A methionine flanked by two glycines sits in a loop of the target, a VOC family protein from Sphingomonas. Its flexible, nonpolar side chain offers something to pack against, while the glycines leave the neighbouring backbone open to hydrogen bonding. The binder is an antibody Fv. All structures and effects described here are computed, judged at predicted interfaces rather than measured.

Target sequence: MPVLSGSTVIAFLYTTDVERCIRWYGDVLALEARSRDEYGAELVVSGAPGAMVRVTALPSFTPSEHPVVGWDVPDMAAVGRALGDKGVRFTIYDGMGQDEHGICTSPDGKSRLAWFSDPDGNVLMLTETVR

Starting binder: VH: EVQLVQSGPELKKPGASVKVSCKASGYTRGLFNINWVRQAPGQGLEWMGWIMVSLGMITYADDFKGRFVFSLDTSVSTAYLQISSLKAEDTAVYYCERVTKNSNWGQGTLVTVSS VL: DIQVTQSPSSLSASVGDRVTITCITSTDGPISLNWYQQKPGKVPKLLISGASDLQPGVPSRFSGSGSGTDFTLTISSLQPEDVATYYCLQIFNMMRTFGQGTKVEIK

Folding the sequences together gives this model.
Amino acid sequence: MPVLSGSTVIAFLYTTDVERCIRWYGDVLALEARSRDEYGAELVVSGAPGAMVRVTALPSFTPSEHPVVGWDVPDMAAVGRALGDKGVRFTIYDGMGQDEHGICTSPDGKSRLAWFSDPDGNVLMLTETVR
Amino acid sequence: EVQLVQSGPELKKPGASVKVSCKASGYTRGLFNINWVRQAPGQGLEWMGWIMVSLGMITYADDFKGRFVFSLDTSVSTAYLQISSLKAEDTAVYYCERVTKNSNWGQGTLVTVSS
Amino acid sequence: DIQVTQSPSSLSASVGDRVTITCITSTDGPISLNWYQQKPGKVPKLLISGASDLQPGVPSRFSGSGSGTDFTLTISSLQPEDVATYYCLQIFNMMRTFGQGTKVEIK
């Protein structure tokens, strides 16, 4: 048996304001709060059980400059438009070669990439396989 | 105003290694992302690759995969280029450039590889 | 596989002449192209980003144009201080490729 057979993935995020965090992920990314305890909440993609995002409260923290969680999406442009309708734009990194929407193609040409942030400054990443 | 200050010239024998530093002086916020560019004597500019810390990405141009290693120490705002197994054709000026549309270049570091 | 062909490789012109330098890239599609000036013994200096965006402090006699695979740097009236080697830089798929350079001299 593989060591993690039957297991699911948990990504860990931190926030200084759990209620704001739950609201933002629910409103922007349609993640549902499945459970809550004294330390935070578990967020899941609606209708897609399995992997989850665990949000934990801290009185303060400095978010990583690196992506901490991401999603492989079937249509980057459509997701970008949906985020834009909710006031969220992909981050532009000067000189990277992103298009006007903040989408770029990986060096091997096989993936589209985009980044954005939550209100705590956690960096989120999207990928899409180029067909 | 950010300035990039590189380490001094290096004279090395073939087979040795060298580590060039590129320190950002002045206050910097946000992305600390660095291009490395080579210019052999009398030749044009060659992009070697970049290190983009905020995305956890290091990209090398094809001709620079292998003996060339980029690294970064954010605690001292310094990027490094390490070249192992030096060859005579590695003789060049090596520049660091900050990845912004306002382009800031280091002064260059001459690495001379001679028997 | 990315190729950037810059022409001419050198040119000599009189003060006041219009000078045109061309870059042709091997890829089409969404790319960004920068122009750099390197005076003898100096570090390179960015003149134009995004094919046409003139950098602060760069004289207005410099302009850039083009899209797709064909890009042009123009010096409308060459000045003695413009003696330099000029490079284009293509950005594509997070990769960057310099042209081979164009050396500009005053006759």

Numbering runs sequentially along each chain, not by an antibody scheme. Binder residues are marked heavy or light, and all others are the target's. The methionine is Met96, contacted at the outset by heavy Trp50, Met52 and Leu55 in CDR-H2 and by light Met94 in CDR-L3. Each trial is compared with the parent, the best design so far.

Trial 1 changes heavy Met52 to Arg, heavy Ser54 to Pro and light Asn93 to Ile. These residues respectively pack on Met96, graze the loop around His66 and rest on Thr105. With these mutations, binding is predicted to weaken sharply. No reliable pose emerges. A charge beside Met96 or a proline constraining CDR-H2 could be responsible.

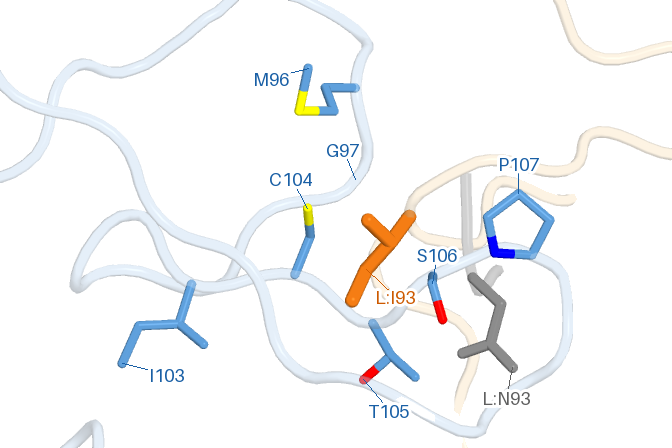
Light Asn93 to Ile, laid onto the parent's pose near Thr105, with the old side chain gray, the new one orange and target residues blue. These views use one predicted model apiece and draw its polar contacts as dashes; the text counts only contacts that most of the models share.

Trial 2 changes heavy Val53 to Ser and light Pro30 to Leu. The valine packs on His66 and makes a backbone hydrogen bond to it, while the proline has no steady contact. By the model's reckoning, the variant binds about as well as the parent, which stays. Heavy Ser53 only brushes Glu65 and His66, and light Leu30 finds no partner, so the valine's packing seems dispensable.

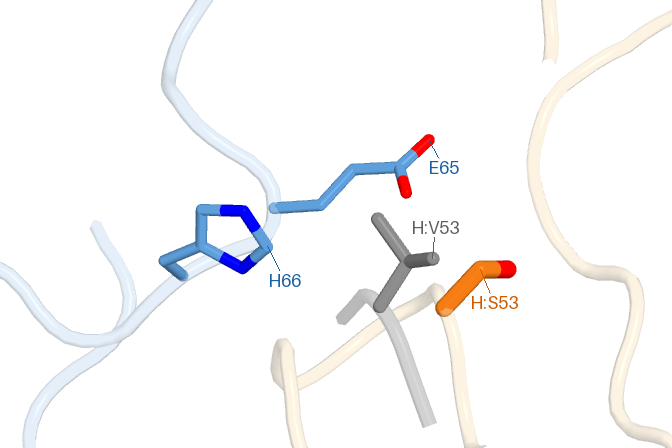
Heavy Val53 to Ser, beside Glu65 and His66.

Trial 3 changes heavy Leu55, which lies against Tyr93, Met96 and Trp115, to Ile, and light Asn93, on Thr105, to Tyr. The variant should bind less avidly than the parent. Its placement is uncertain. Isoleucine branches closer to the backbone than leucine and may fit the aromatic patch poorly, though the bulky tyrosine is also suspect.

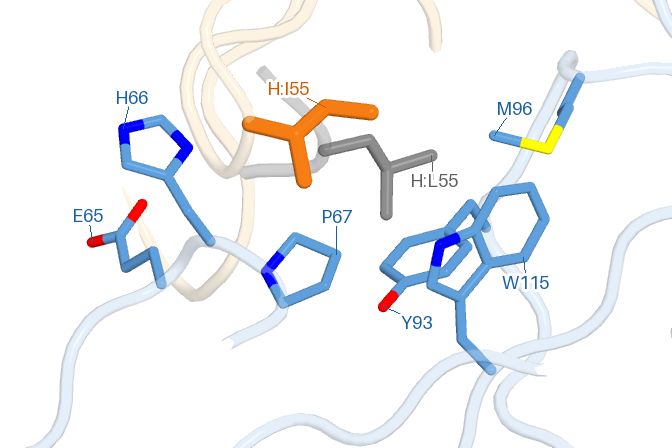
Heavy Leu55 to Ile, laid onto the parent's pose near Tyr93, Met96 and Trp115.

Trial 4 changes heavy Trp50, which covers Gly95 and Met96, to Tyr, and light Asn93, on Thr105, to Ser. The model estimates that binding is greatly diminished, and it settles on no dependable pose. Tyrosine's smaller ring may cover the methionine loop less well.

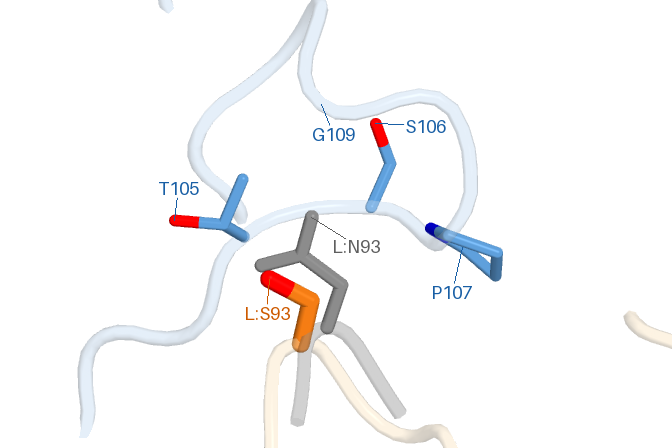
Light Asn93 to Ser, near Thr105, Ser106 and Pro107.

Trial 5 changes light Ser32 to Gln, light Met95 to Leu and light Arg96 to His. The serine has no steady contact, the methionine packs on Pro107, and the arginine hydrogen-bonds to the Gly95 backbone. From what the model says, the set likely enhances binding, and it becomes the parent. Light Gln32 reaches Gly97 and bonds to the Gln98 backbone, light Leu95 stays on Pro107, and light His96 both bonds to and packs on Gly95. Light Met94 also gains a backbone-to-backbone bond with Met96 and a contact with Leu113. Fuller use of the exposed loop backbone plausibly explains the gain.

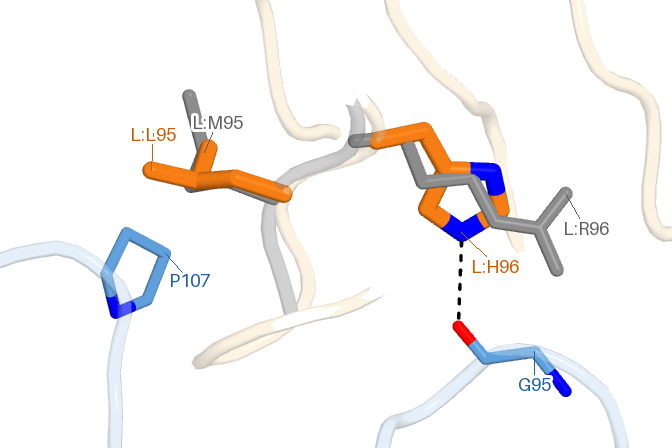
Light Arg96 to His and light Met95 to Leu, with Gly95 and Pro107.

Trial 6 changes heavy Thr59, at the fringe of Pro107, to Arg, and light Ile91, which packs on Gly95, to Tyr. The prediction is a much worse binder. Both new residues keep the old contacts, which leaves the loss unexplained.

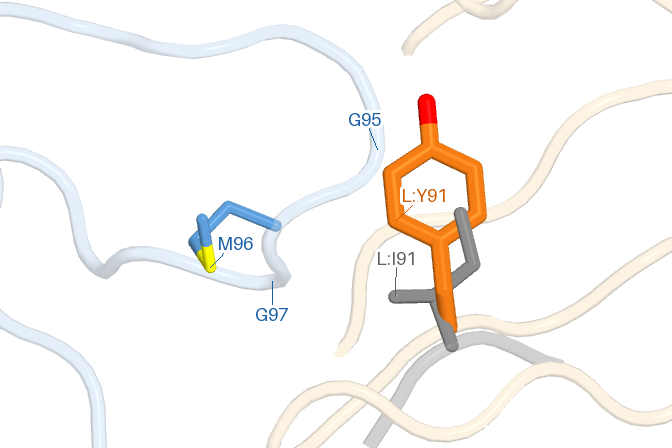
Light Ile91 to Tyr, beside Gly95, Met96 and Gly97.

Trial 7 changes light Ile91, on Gly95, to Val, and light Met94 to Gly. That methionine pairs backbones with Met96 and packs on Met96, Ser106, Pro107 and Leu113. If both mutations are introduced, binding is expected to fall steeply. Light Val91 and Gly94 hardly reach the target, and heavy Met52 loses Tyr93, although heavy Val53 regains His66. Trimming both side chains probably leaves a nonpolar gap, and glycine may also loosen CDR-L3.

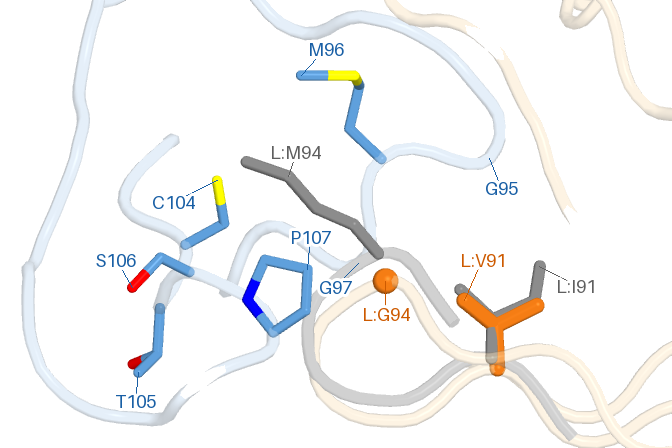
Light Met94 to Gly and light Ile91 to Val, near Gly95, Met96 and Pro107.

Trial 8 changes heavy Ser54 to Thr, heavy Thr59 to Phe and light Asn93 to Val. In this parent they respectively pair backbones with His66, graze Pro107 and pack on Thr105. By the model's reckoning, the variant is a far weaker binder. Without a trustworthy pose, the cause cannot be located.

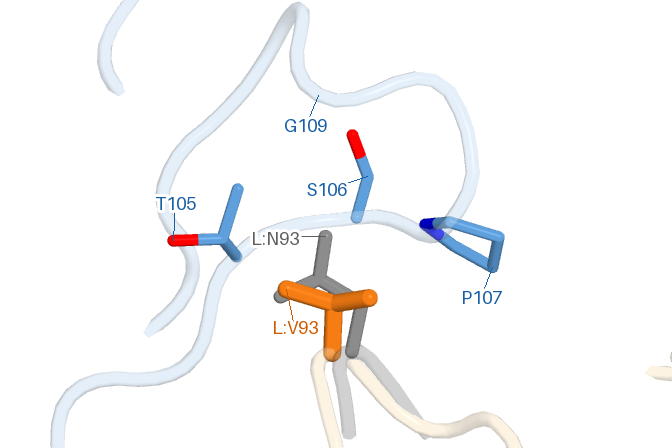
Light Asn93 to Val, near Thr105, Ser106 and Pro107.

Trial 9 changes heavy Gly30, whose backbone bonds to Glu65, to Asp, and light Asn93, on Thr105, to Ser. The variant should bind about as avidly as the parent, which is retained. Heavy Asp30 has no steady contact and light Ser93 only skims the target, so neither lost interaction seems essential. Tolerance of this serine points to the tryptophan's replacement as the likelier problem in trial 4, although the parents differ.

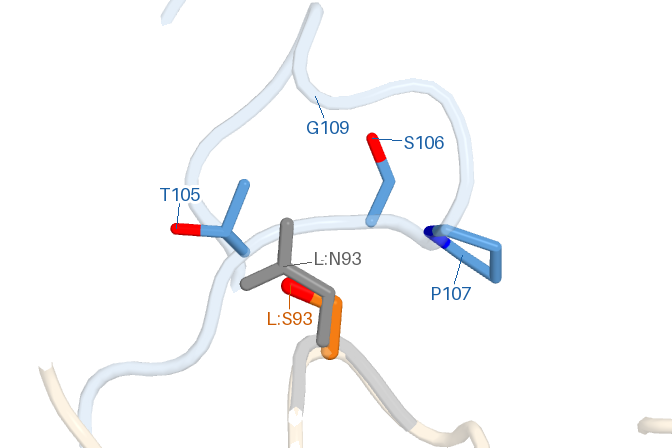
Light Asn93 to Ser, with Thr105, Pro107 and Gly109.

Trial 10 changes heavy Arg29 to Ser, heavy Met52 to Val and light Leu95 to Phe. The arginine brushes Thr62 and Glu65, the methionine packs on Tyr93 and Met96, and the leucine rests on Pro107. The model estimates diminished binding. Heavy Ser29 stays marginal and light Phe95 keeps Pro107, but heavy Val52 loses Tyr93 and scarcely meets Met96. Valine is probably too short, and new contacts from heavy Ser54 to His66 and heavy Thr59 to Pro107 do not compensate.

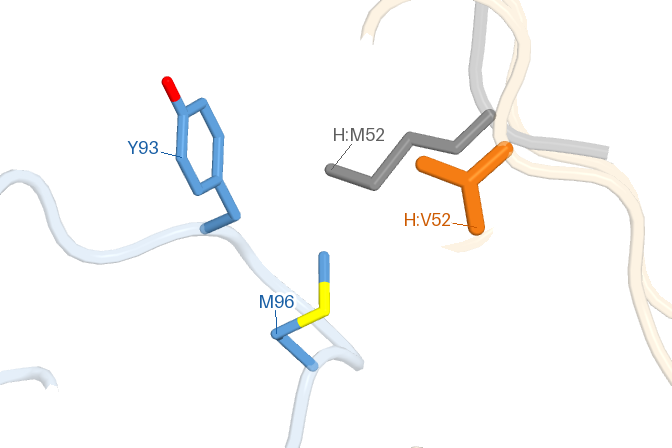
Heavy Met52 to Val, facing Tyr93 and Met96.

Trial 11 changes heavy Leu55 to His, heavy Thr59 to Arg and light Leu95 to Phe. The first now packs on Pro67, Tyr93 and Trp115, the second grazes Pro107, and the third packs on it. From what the model says, binding likely drops a long way. No pose is convincing. A polar imidazole may suit the nonpolar patch badly, but heavy Arg59 also accompanied the loss in trial 6.

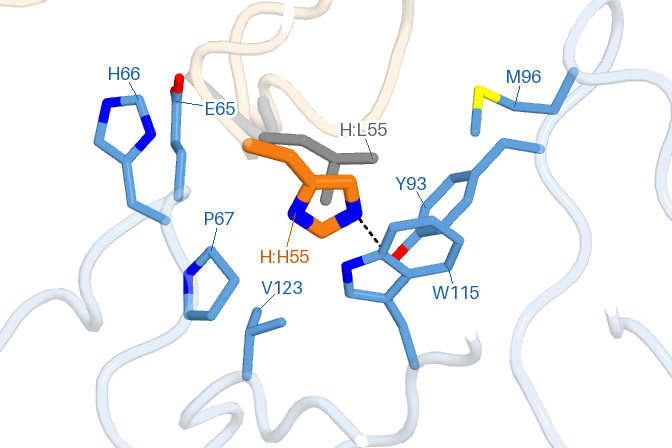
Heavy Leu55 to His, among Pro67, Tyr93 and Trp115.

Trial 12 changes heavy Leu31, which has no steady contact, to Lys, and heavy Thr100, at the edge of Asp94, to Asn. The prediction is a better binder, and both mutations are carried forward. Heavy Lys31 just approaches Glu65, and heavy Asn100 remains marginal at Asp94. Attraction between lysine and glutamate may help, but such faint contacts do not explain the gain.

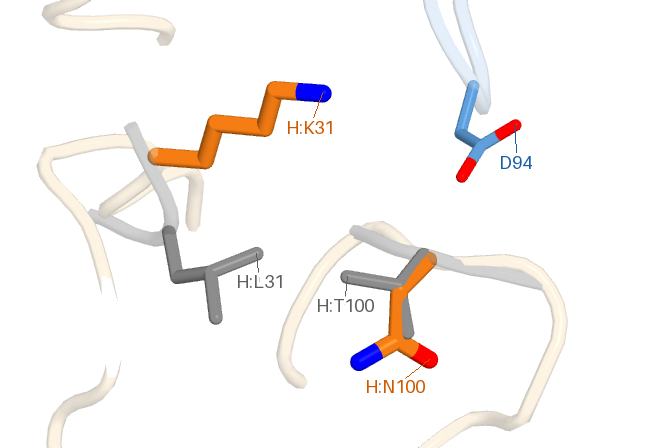
Heavy Leu31 to Lys and heavy Thr100 to Asn, with Asp94.

Trial 13 changes heavy Leu55 to Ile, heavy Asn100 to Tyr and light Leu95 to Ala. They respectively occupy the Pro67, Tyr93 and Trp115 patch, graze Asp94 and cover Pro107. With these mutations, binding is predicted to weaken greatly. Heavy Ile55 trades Pro67 for Met96, heavy Tyr100 stays peripheral, and light Ala95 loses contact. Heavy Ser54 gains Tyr93, but heavy Trp50 leaves Met96, and light Asn93 loses the parent's hydrogen bonds to the Gly97 and Thr105 backbones. Altered packing at both ends of the site may shift the whole binder.

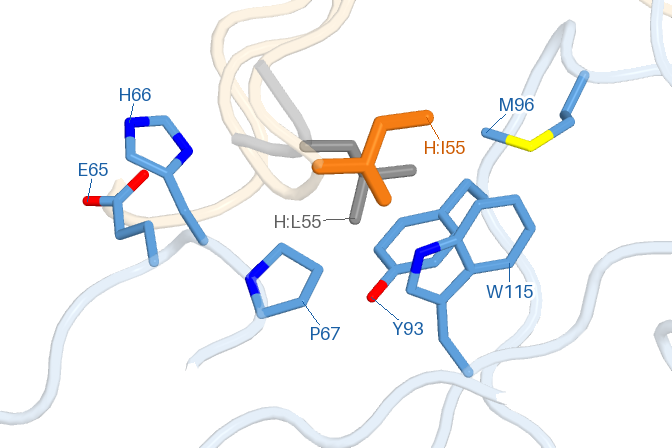
Heavy Leu55 to Ile, with Pro67, Tyr93, Met96 and Trp115.

Trial 14 changes heavy Met52 to Phe, heavy Val53 to Ser and heavy Val99 to Leu. They respectively pack on Tyr93 and Met96, bond through the backbone to His66, and touch Asp94. By the model's reckoning, the variant is a stronger binder, and it becomes the parent. Heavy Phe52 and Ser53 keep the same partners, while heavy Leu99 packs on Gly95 instead. A rigid ring may fit well between tyrosine and methionine, and the longer leucine may help, but neither is tested alone.

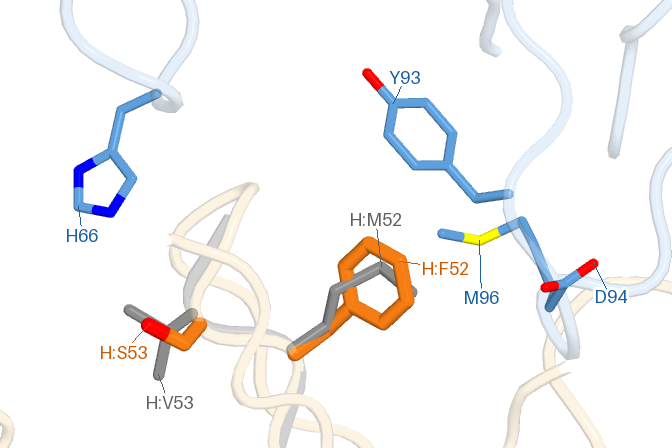
Heavy Met52 to Phe and heavy Val53 to Ser, with His66, Tyr93 and Met96.

Trial 15 changes heavy Phe32 to Tyr, heavy Ser54 to Val and light Asn93 to Arg. The phenylalanine has no steady contact, the serine skirts Glu65, His66 and Tyr93, and the asparagine bonds to the Gly97 and Thr105 backbones. The variant should bind less avidly. Heavy Tyr32 finds no partner, while heavy Val54 pairs backbones with His66 and packs on Tyr93. Light Arg93 touches Thr105 and Gly109 but forfeits both hydrogen bonds, a possible cost.

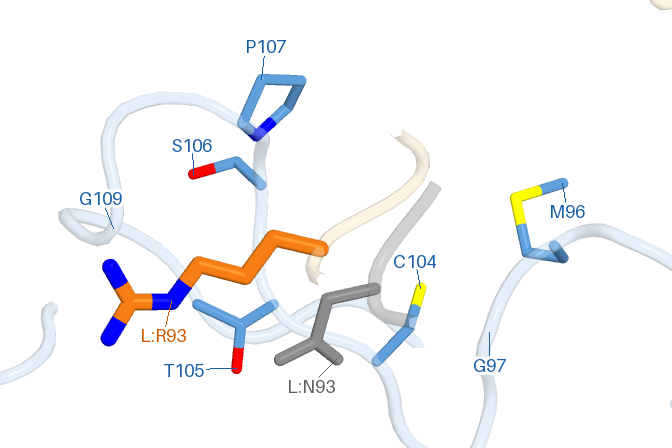
Light Asn93 to Arg, near Gly97, Thr105 and Gly109.

Trial 16 changes only heavy Phe32, out of steady contact, to Tyr, and heavy Ser54, at the rim by His66, to Val. The model estimates that binding is diminished, so the arginine is not needed to explain trial 15. Neither new residue engages firmly, and heavy Met57 gains Met96. The contacts offer no clear cause.

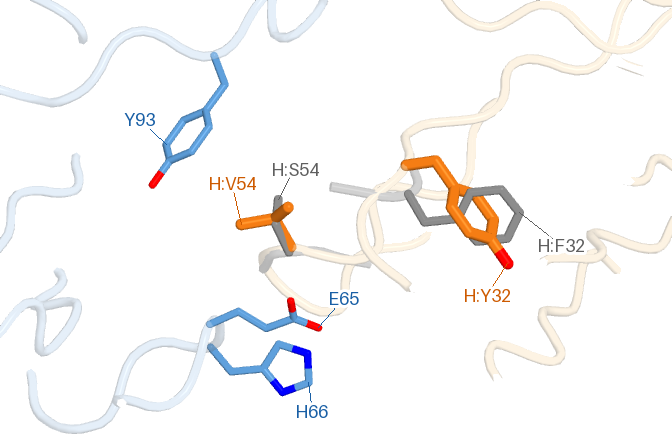
Heavy Ser54 to Val and heavy Phe32 to Tyr, with Glu65, His66 and Tyr93.

Trial 17 changes heavy Ser54, by His66, to Val, and heavy Leu55, on Pro67, Tyr93 and Trp115, to Ile. From what the model says, the pair likely diminishes binding. Heavy Val54 bonds through its backbone to His66 and takes over Tyr93 from heavy Ile55, while light Asn93 loses both hydrogen bonds. Adjacent beta-branched residues may reshape CDR-H2 enough to disturb the light chain's seating.

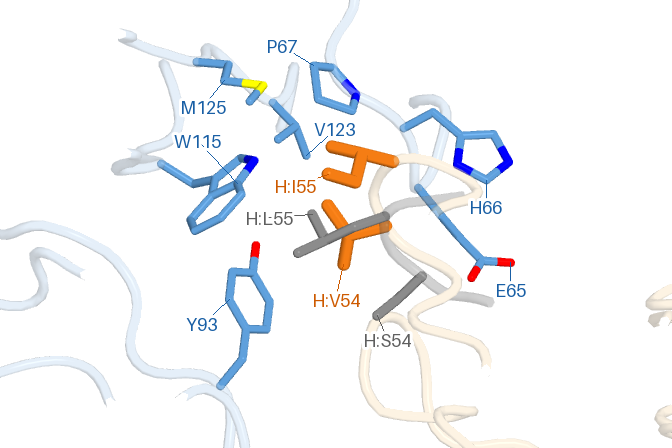
Heavy Leu55 to Ile and heavy Ser54 to Val, with His66, Pro67, Tyr93 and Trp115.

The best design is that of trial 14, carrying the mutations of trials 5, 12 and 14. It is predicted to bind far better than the starting Fv, with a confidently modelled interface.

Final binder: VH: EVQLVQSGPELKKPGASVKVSCKASGYTRGKFNINWVRQAPGQGLEWMGWIFSSLGMITYADDFKGRFVFSLDTSVSTAYLQISSLKAEDTAVYYCERLNKNSNWGQGTLVTVSS VL: DIQVTQSPSSLSASVGDRVTITCITSTDGPIQLNWYQQKPGKVPKLLISGASDLQPGVPSRFSGSGSGTDFTLTISSLQPEDVATYYCLQIFNMLHTFGQGTKVEIK

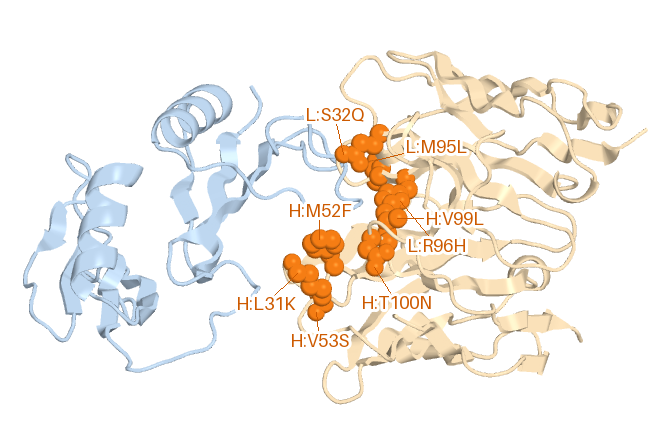
The final complex, with the target pale blue, the binder pale orange and side chains that differ from the start as orange spheres.

The predictions favor large nonpolar side chains around Met96: heavy Trp50, heavy Phe52, which also meets Tyr93, and light Met94. They favor heavy Leu55 against Pro67, Tyr93 and Trp115, light Leu95 on Pro107, and heavy Leu99 and light Ile91 on Gly95. The polar contacts go largely to the target's backbone, from light His96 to Gly95, light Met94 to Met96, light Asn93 to Gly97 and Thr105, and light Gln32 to Gln98. Heavy position 53 can reach His66 through its own backbone with either valine or serine.

The predictions disfavor shrinking the residues that cover Met96 and Pro107, placing charged or polar groups at heavy 52 and 55, beta-branching at heavy 54 and 55, and bulk at heavy 59. Because every trial combines mutations, these are patterns rather than isolated effects. This target appears to want close nonpolar packing around its methionine, with hydrogen bonds along the open backbone on either side.